Substitutions in a minibinder against adenylate kinase

The target was adenylate kinase.

Target sequence: MVKLVLIGPPGAGKGTQAERLVRDYGLMHISTGDLLREAIKAETPLGREAKAAVDGGTLVPDEVVIGLVEERLSDKKPAQGFILDGFPRTVAQAEALERLLYSLDKPLDHVIIFDIAIDSLDERIAKRAEQTRAVGAQERSDDNAEVLKKRLEEFSRATAALSPFYEHRRLLRRVDASAGIDDVAAQIGSLLGRAIKVRC

Starting binder: GEEEEKYSKAIIEAFFEAIENPDQLEKLFEAIRKYPDKEKALKILRGLLAYAEYIDKDLDEQLIEEFRKFLEQ

In silico complex, binder last:
């Protein structure tokens, strides 16, 4: 059983890699955003709490998200393991997740951070701007690239505390998300192969 | 009430559609315009943007910026 958390900024390809892991390893994909949406639509007790937070203009309480994760892990019993995506994003959330998973006897094996290099982003922005000048839509393309760069910086600051938290627990793994989809999948496969090869 | 619940559901559903298909963004703005209490409708949108931080899909950054610009009006 392999128990994973995926952490990455917008454009990192986490969803694509999660789909490959489900297909290739039979892991259960637990998307906290999807759990929240499903619960809200189904008007379950946790869904009603989540909707109340949305209606009030606030973040969904950590307890609600943890409850949804607990329900999913209890209902389907992942035979091959799971991928948790969208949570945690703070140390408080990571601590709550650790307590839940310990109580279920399902401690994490890897926390995988999808890194995007600043140089790779600059090249992507320059290539996009060049293509836009060829079609005459220069101003909008430059604004969108700057928005993406700002979002990546915000993501880095927001997750800065998670790295030492998981590093201290020897769970933190990094993959180069600037690489192609197959290269990133190979990096993840190498991490999973190392876990299998560990001797007791 | 019942009517407030109907409008709240419409905004939330339009948001879920716009996440999956940005061409549906105008439906979201239309749903917000129909809400009788504009302050409450904008509050719901703020809650939805906070919830979007839990989404594992690569979000359209232009879509998120459009939502932020709408809130600043």
């Amino acid at each position: 059983m392999v128990k994973l958390v995926l952490i990455g900024p917008p454009g990192a390809g986490k969803g694509t890699q999660a789909e490959r892991l489900v297909r290739d390893y039979g892991l259960m994909h637990i998307s906290t955003g999807d759990l929240l949406r499903e619960a809200i639509k189904a008007e379950t007790p946790l869904g009603r709490e989540a909707k109340a937070a949305v209606d009030g203009g606030t973040l969904v309480p950590d307890e609600v998200v943890i409850g949804l994760v607990e329900e999913r892990l209890s209902d389907k019993k992942p035979a091959q393991g799971f991928i948790l995506d969208g949570f945690p994003r703070t140390v408080a959330q990571a601590e709550a997740l650790e307590r839940l998973l310990y109580s279920l006897d399902k401690p994490l094996d890897h926390v995988i951070i999808f890194d995007i290099a600043i140089d790779s982003l600059d090249e992507r922005i320059a290539k996009r701007a060049e293509q836009t000048r060829a079609v005459g839509a220069q101003e909008r393309s430059d604004d969108n690239a700057e928005v993406l760069k700002k979002r990546l910086e915000e993501f880095s600051r927001a997750t800065a505390a998670l790295s030492p938290f998981y590093e201290h627990r020897r769970l933190l793994r990094r993959v180069d998300a600037s690489a192609g989809i197959d290269d990133v999948a190979a990096q993840i496969g190498s991490l999973l192969g190392r876990a299998i090869k560990v001797r007791c | 009430g019942e009517e407030e619940e109907k409008y709240s559901k419409a905004i939330i559903e339009a948001f879920f559609e716009a996440i999956e298909n940005p061409d549906q963004l105008e439906k979201l703005f239309e749903a917000i315009r129909k809400y009788p209490d504009k302050e409450k409708a904008l509050k719901i949108l703020r809650g939805l943007l906070a919830y979007a931080e839990y989404i594992d899909k690569d979000l359209d950054e232009q879509l998120i910026e459009e939502f932020r610009k709408f809130l600043e009006q």

All structures and binding outcomes here came from computational prediction, not from measurement.

The first variant combined A52Y and Y54Q in helix 3 with K57D in the following loop. Binder Y54 had packed on target L36, V65 and F87 and made a backbone hydrogen bond to T32, while A52 and K57 had no steady contacts. With these substitutions, binding was predicted to improve, and all three entered the baseline. Y52 hydrogen-bonded to the backbone of target G33, Q54 reached target L59 and R89, and D57 formed salt bridges with target K14 and R89. An acid plausibly suited those basic neighbours better than lysine, though the gain belonged to the trio.

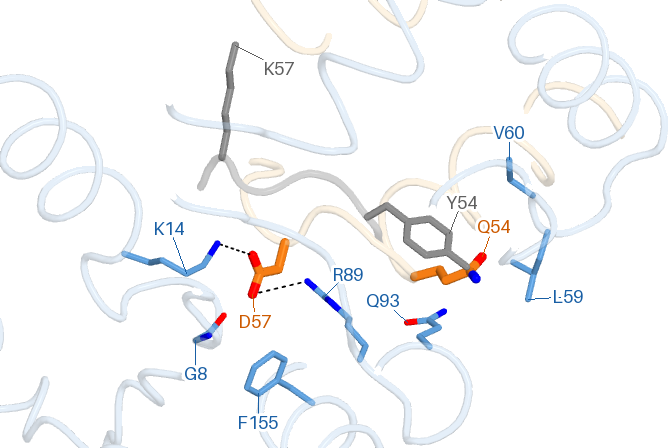
Y54Q and K57D near target K14, L59 and R89, with the old binder laid onto the new pose, old side chains gray, new ones orange and target residues blue. Throughout, dashed lines are the polar contacts of just the one model drawn; only those that persist from model to model count as bonds in the text.

Next came S8H in helix 1 and I44Y in helix 3. Binder S8 had hydrogen-bonded to target K51, and I44 had rested on target D55. The pair rendered the binder far less potent in the prediction. No reliable pose emerged, so crowding by the two rings was only a guess.

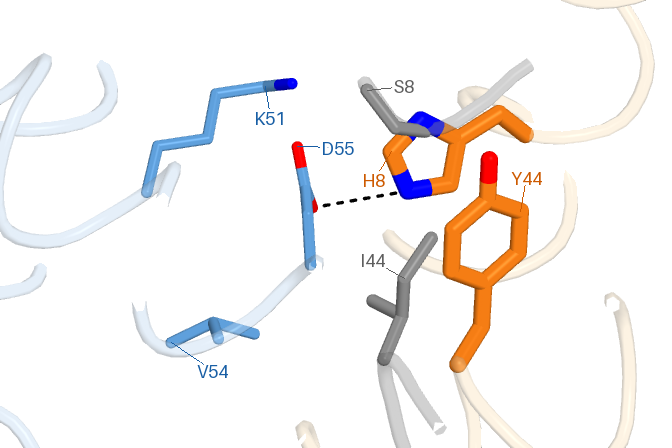
S8H and I44Y beside target K51, V54 and D55.

I12Q and E61Q changed helices 1 and 4. Binder I12 had packed on target K51 and V54, while E61 had lain against target P10, L148 and R151, forming a salt bridge with the arginine. These substitutions were expected to lower affinity sharply. The binder could not be placed with confidence, and losing either the hydrophobic packing or the charge pair could have been responsible.

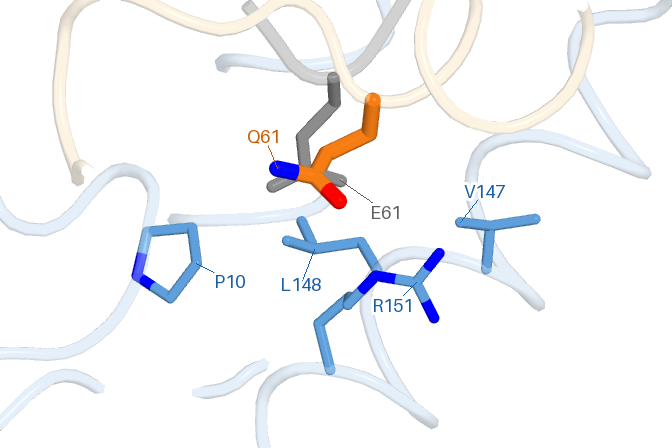
E61Q among target P10, V147, L148 and R151.

Another variant paired I12E with I44Y, replacing the isoleucines that touched target K51, V54 and D55. Binding was predicted to weaken greatly, and the pose was uncertain. Glutamate might have paired with target K51, but it also put a charge beside nonpolar V54. Its effect could not be separated from the tyrosine's.

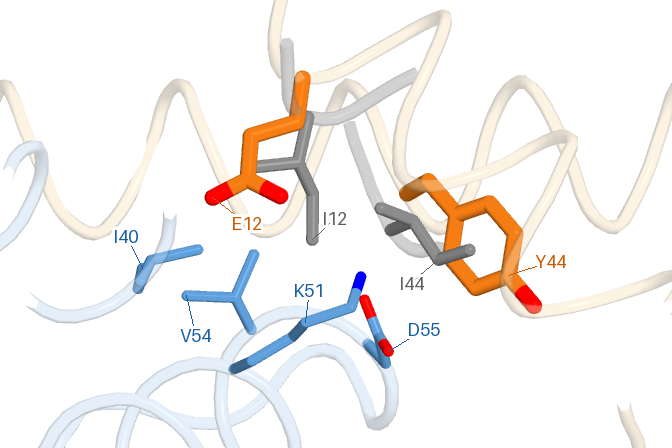
I12E and I44Y near target I40, K51, V54 and D55.

I12L and F16L both kept helix 1 hydrophobic, at the positions that had packed on target K51 and V54 and on target R37, respectively. They left the binder less potent in the model, without a dependable pose. Side-chain shape may therefore have mattered at one or both sites.

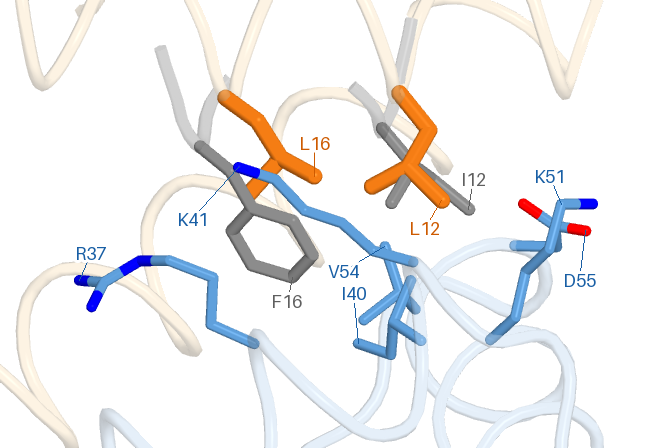
I12L and F16L facing target R37, I40, K51 and V54.

Y51K was tested alone. In helix 3, binder Y51 had packed on target L36 and V60 and hydrogen-bonded to the backbone of T32. The substitution was expected to cut affinity severely. No convincing complex was found, probably because a flexible, charged lysine was a poor replacement for a ring on this nonpolar patch.

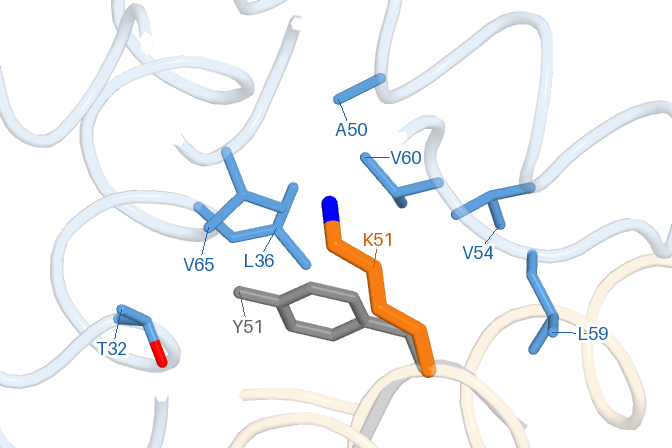
Y51K near target T32, L36 and V60, with the variant laid onto the earlier design's pose.

K43E in helix 3 came with D58N in the loop. Binder K43 had lain over target G56 and G57, and D58 had sat close to the like-charged target D85. With both introduced, predicted binding weakened, and the placement became unreliable. Any relief of repulsion at position 58 may have been outweighed by the new acid near target D55.

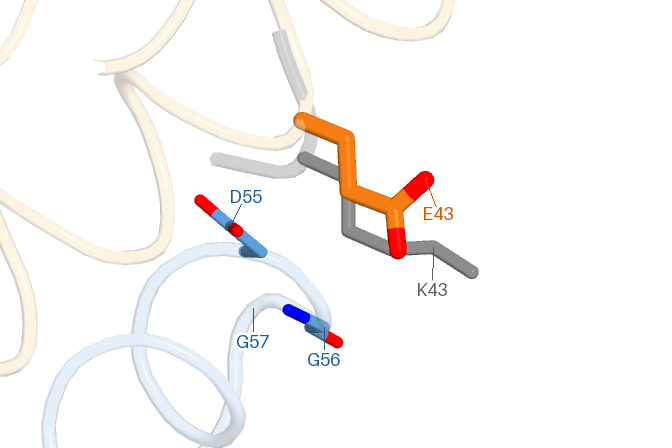
K43E beside target D55, G56 and G57.

Y51F removed the hydroxyl from the ring on target L36 and V60, and I64V shortened a helix 4 residue that only grazed target R151. Together they made the binder more potent in the prediction and joined the baseline. F51 packed on target T32, L36 and V60 without the hydrogen bond, suggesting that the ring was what counted, while V64 stayed marginal. Binder I12, F16 and E17 gained contacts with target I40, L36 and R37, respectively, although Q54 and D57 lost their bonds to target R89.

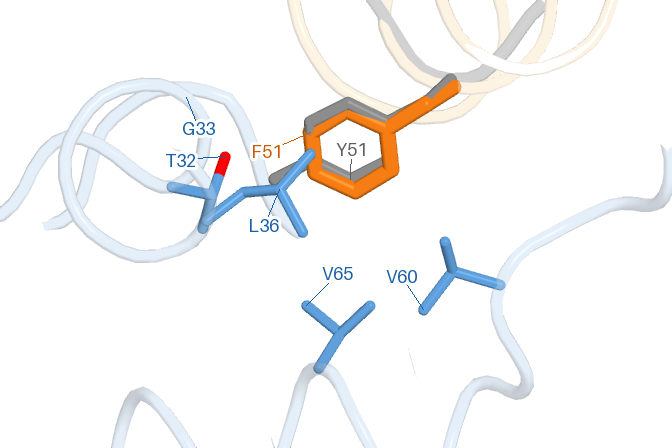
Y51F against target T32, L36 and V60.

I55V trimmed a helix 3 residue that packed on target T32 and G86, and E65A trimmed a helix 4 residue that brushed target N144 and V147. The pair was expected to raise affinity and was carried forward. V55 kept target T32, and A65 made no steady contact. Binder D56 gained packing on target F155, and D57 a hydrogen bond to the backbone of target G33, so the smaller side chains may have let the loop settle better.

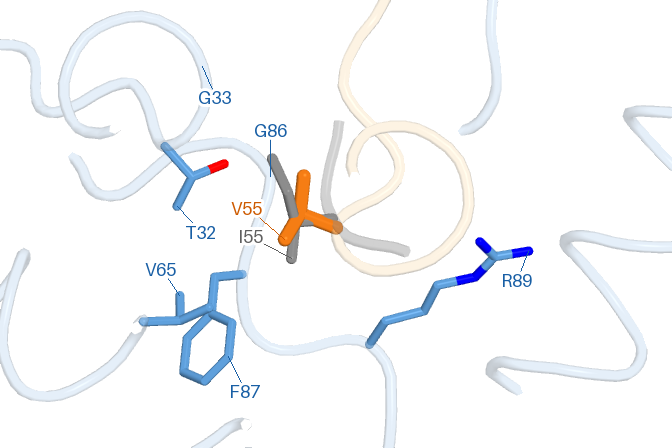
I55V near target T32, G86 and R89.

E53L changed a helix 3 residue that had made a backbone hydrogen bond to target R89. With this substitution alone, binding was predicted to weaken greatly. The binder shifted, L53 hardly met the arginine, and F51 left target T32, although D57 regained its salt bridges. Glutamate may have been favored near the target's arginines, but a lost backbone bond did not explain the side-chain preference well.

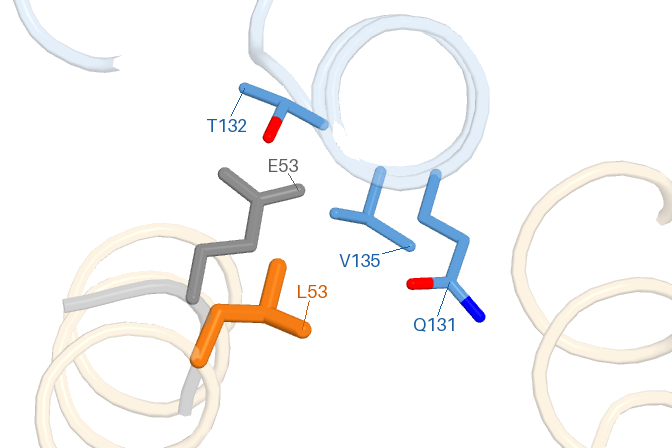
E53L near target Q131, T132 and V135, with the old binder laid onto the new pose.

F16T, F51I and D58E were tried together. Binder F16 had packed on target L36 and R37, F51 on target T32, L36 and V60, and D58 had hydrogen-bonded to the backbone of target G11. The trio rendered the modelled binder far less potent. T16 kept only target R37, I51 moved toward target A53 and V54 while keeping V60, and E58 skimmed target K14 and G15. Uncovering target L36 was a likely cost, as was losing the bridges from binder E13 and E17 to target R37.

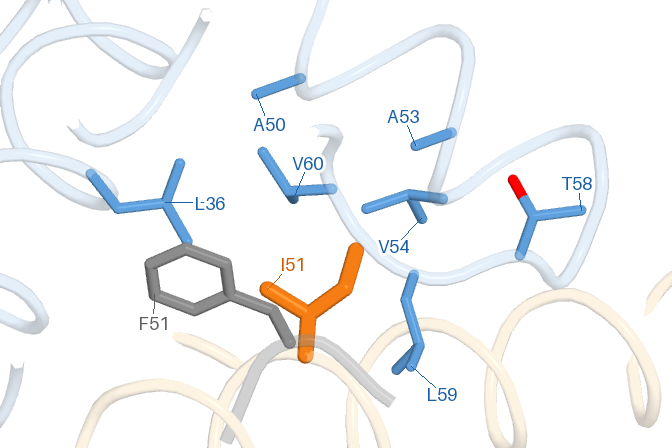
F51I among target L36, A53, V54 and V60.

I12F, E13W and F16I all fell in helix 1. Binder I12 had touched target I40, K51 and V54, E13 had paired with target R37, and F16 had covered target L36 and R37. Affinity was expected to fall steeply. In a shifted pose, F12, W13 and I16 touched only target I40, K41 and R37, respectively, and binder E5, E17 and E20 lost their salt bridges. The redistributed bulk probably displaced the helix.

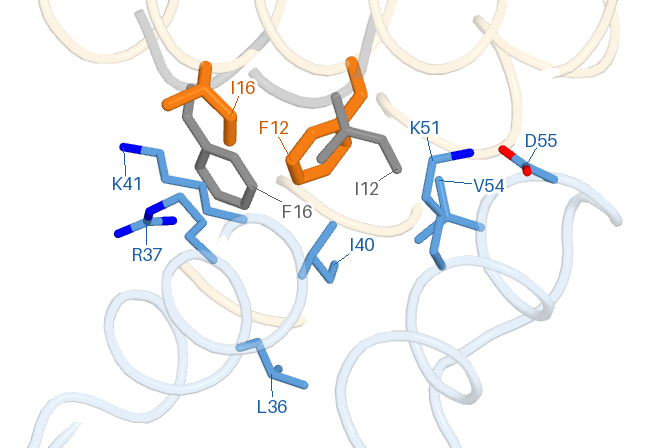
I12F and F16I near target L36, R37, I40 and V54.

F16L then returned with E20A, which removed a helix 1 salt bridge to target R37 beside the ring packed on target L36 and R37. Predicted binding became much weaker. L16 touched only the arginine, A20 had no steady partner, and binder E13 and E17 also let go of target R37. Packing and charge pairing may have supported each other here.

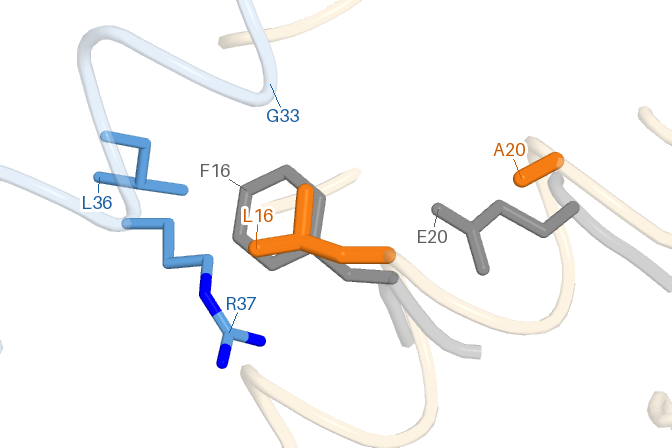
F16L and E20A beside target G33, L36 and R37.

I44Y was next combined with D57Y. Binder I44 had only skimmed target V54 and D55, while D57 had hydrogen-bonded to the backbone of target G33 and sat near acidic D85. The two tyrosines left the binder far less potent in the prediction. Y44 packed on target D55, and Y57 reached target P10, R89, R151 and F155. However, binder I12, E13 and F16 lost target I40, R37 and L36, respectively, so the new contacts apparently came at the expense of helix 1.

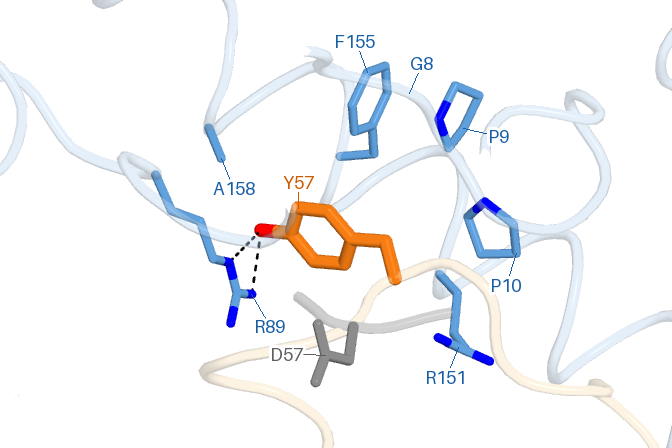
D57Y among target P10, R89, R151 and F155.

E13S and E17R replaced two helix 1 glutamates that both formed salt bridges with target R37. They were expected to lower affinity greatly. Neither new residue held a steady contact, and binder F16 and F51 lost some packing. Removing two negative charges and adding a positive one probably made this face a poor match for the arginine.

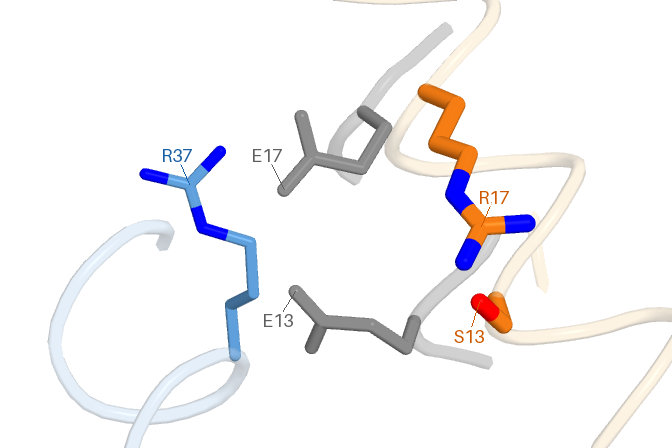
E13S and E17R near target R37.

I12Q was paired with D56A in the loop. Binder I12 had packed on target I40, K51 and V54, while D56 had touched target R89 and F155 and formed a salt bridge with R151. Binding was predicted to deteriorate badly, and no trustworthy pose remained. Either a polar residue on the hydrophobic patch or the missing acid could have accounted for it.

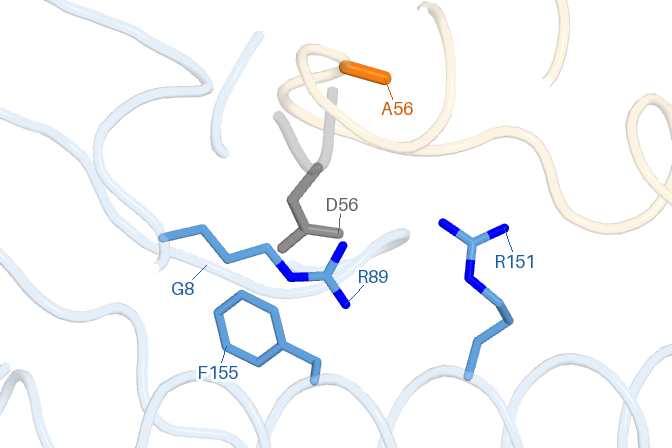
D56A near target R89, R151 and F155, with the variant laid onto the earlier design's pose.

G47Y added a ring in helix 3 where glycine had lightly touched target V54, G57 and T58. Alongside it, E61D shortened the acid that packed on target P10 and L148 and paired with R151. The computed potency dropped sharply, and the binder's position was unresolved. Tyrosine may have been too large, or aspartate too short to reach its partners.

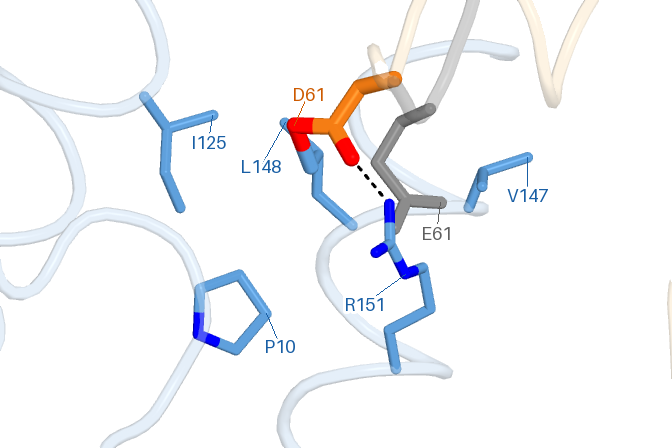
E61D near target P10, L148 and R151.

G47A added just a methyl group at that same glycine, facing target V54, G57 and T58. It was expected to raise affinity and became the baseline. A47 packed on target G57 and the pose shifted, bringing binder F16, I44 and F51 onto target I40, V54 and L59, respectively, while some helix 1 contacts were lost. Alanine probably filled a small gap, and it also favors a helix more than glycine does.

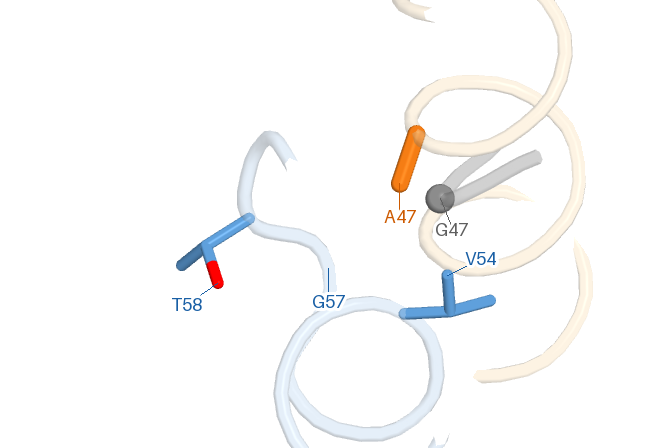
G47A facing target V54, G57 and T58.

That variant was the best overall, with a confidently modelled interface and far better predicted binding than the starting binder. It carried G47A, Y51F, A52Y, Y54Q, I55V, K57D, I64V and E65A.

Final binder: GEEEEKYSKAIIEAFFEAIENPDQLEKLFEAIRKYPDKEKALKILRALLAFYEQVDDDLDEQLVAEFRKFLEQ

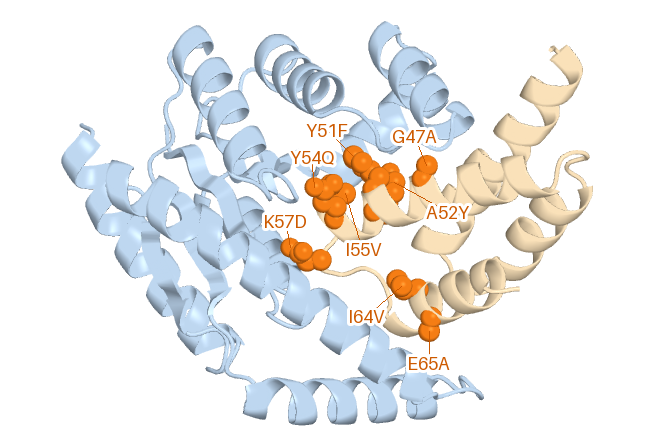
The final complex, with the target pale blue, the binder pale orange and the side chains that differ from the start as orange spheres.

For this target, the predictions favored a hydrophobic core of binder I12, F16, I44, L48 and F51 against target L36, I40, V54, L59 and V60. Position 51 did best with an aromatic ring and position 47 with a small alanine, while binder Y52, Q54 and V55 extended the interface to target G33, R89 and G86. Around the core, they favored acids facing basic residues: binder E5 for target K51, the helix 1 glutamates for R37, D57 for K14 and R89, and E61 near R128 and R151.

The clearest changes to avoid were lysine at binder position 51 and leucine at 53, each tested alone. The predictions also disfavored replacing I12 or F16, adding large rings at 8, 44, 47 or 57, and removing those helix 1 acids or altering D56 or E61, although that evidence came only from combined substitutions.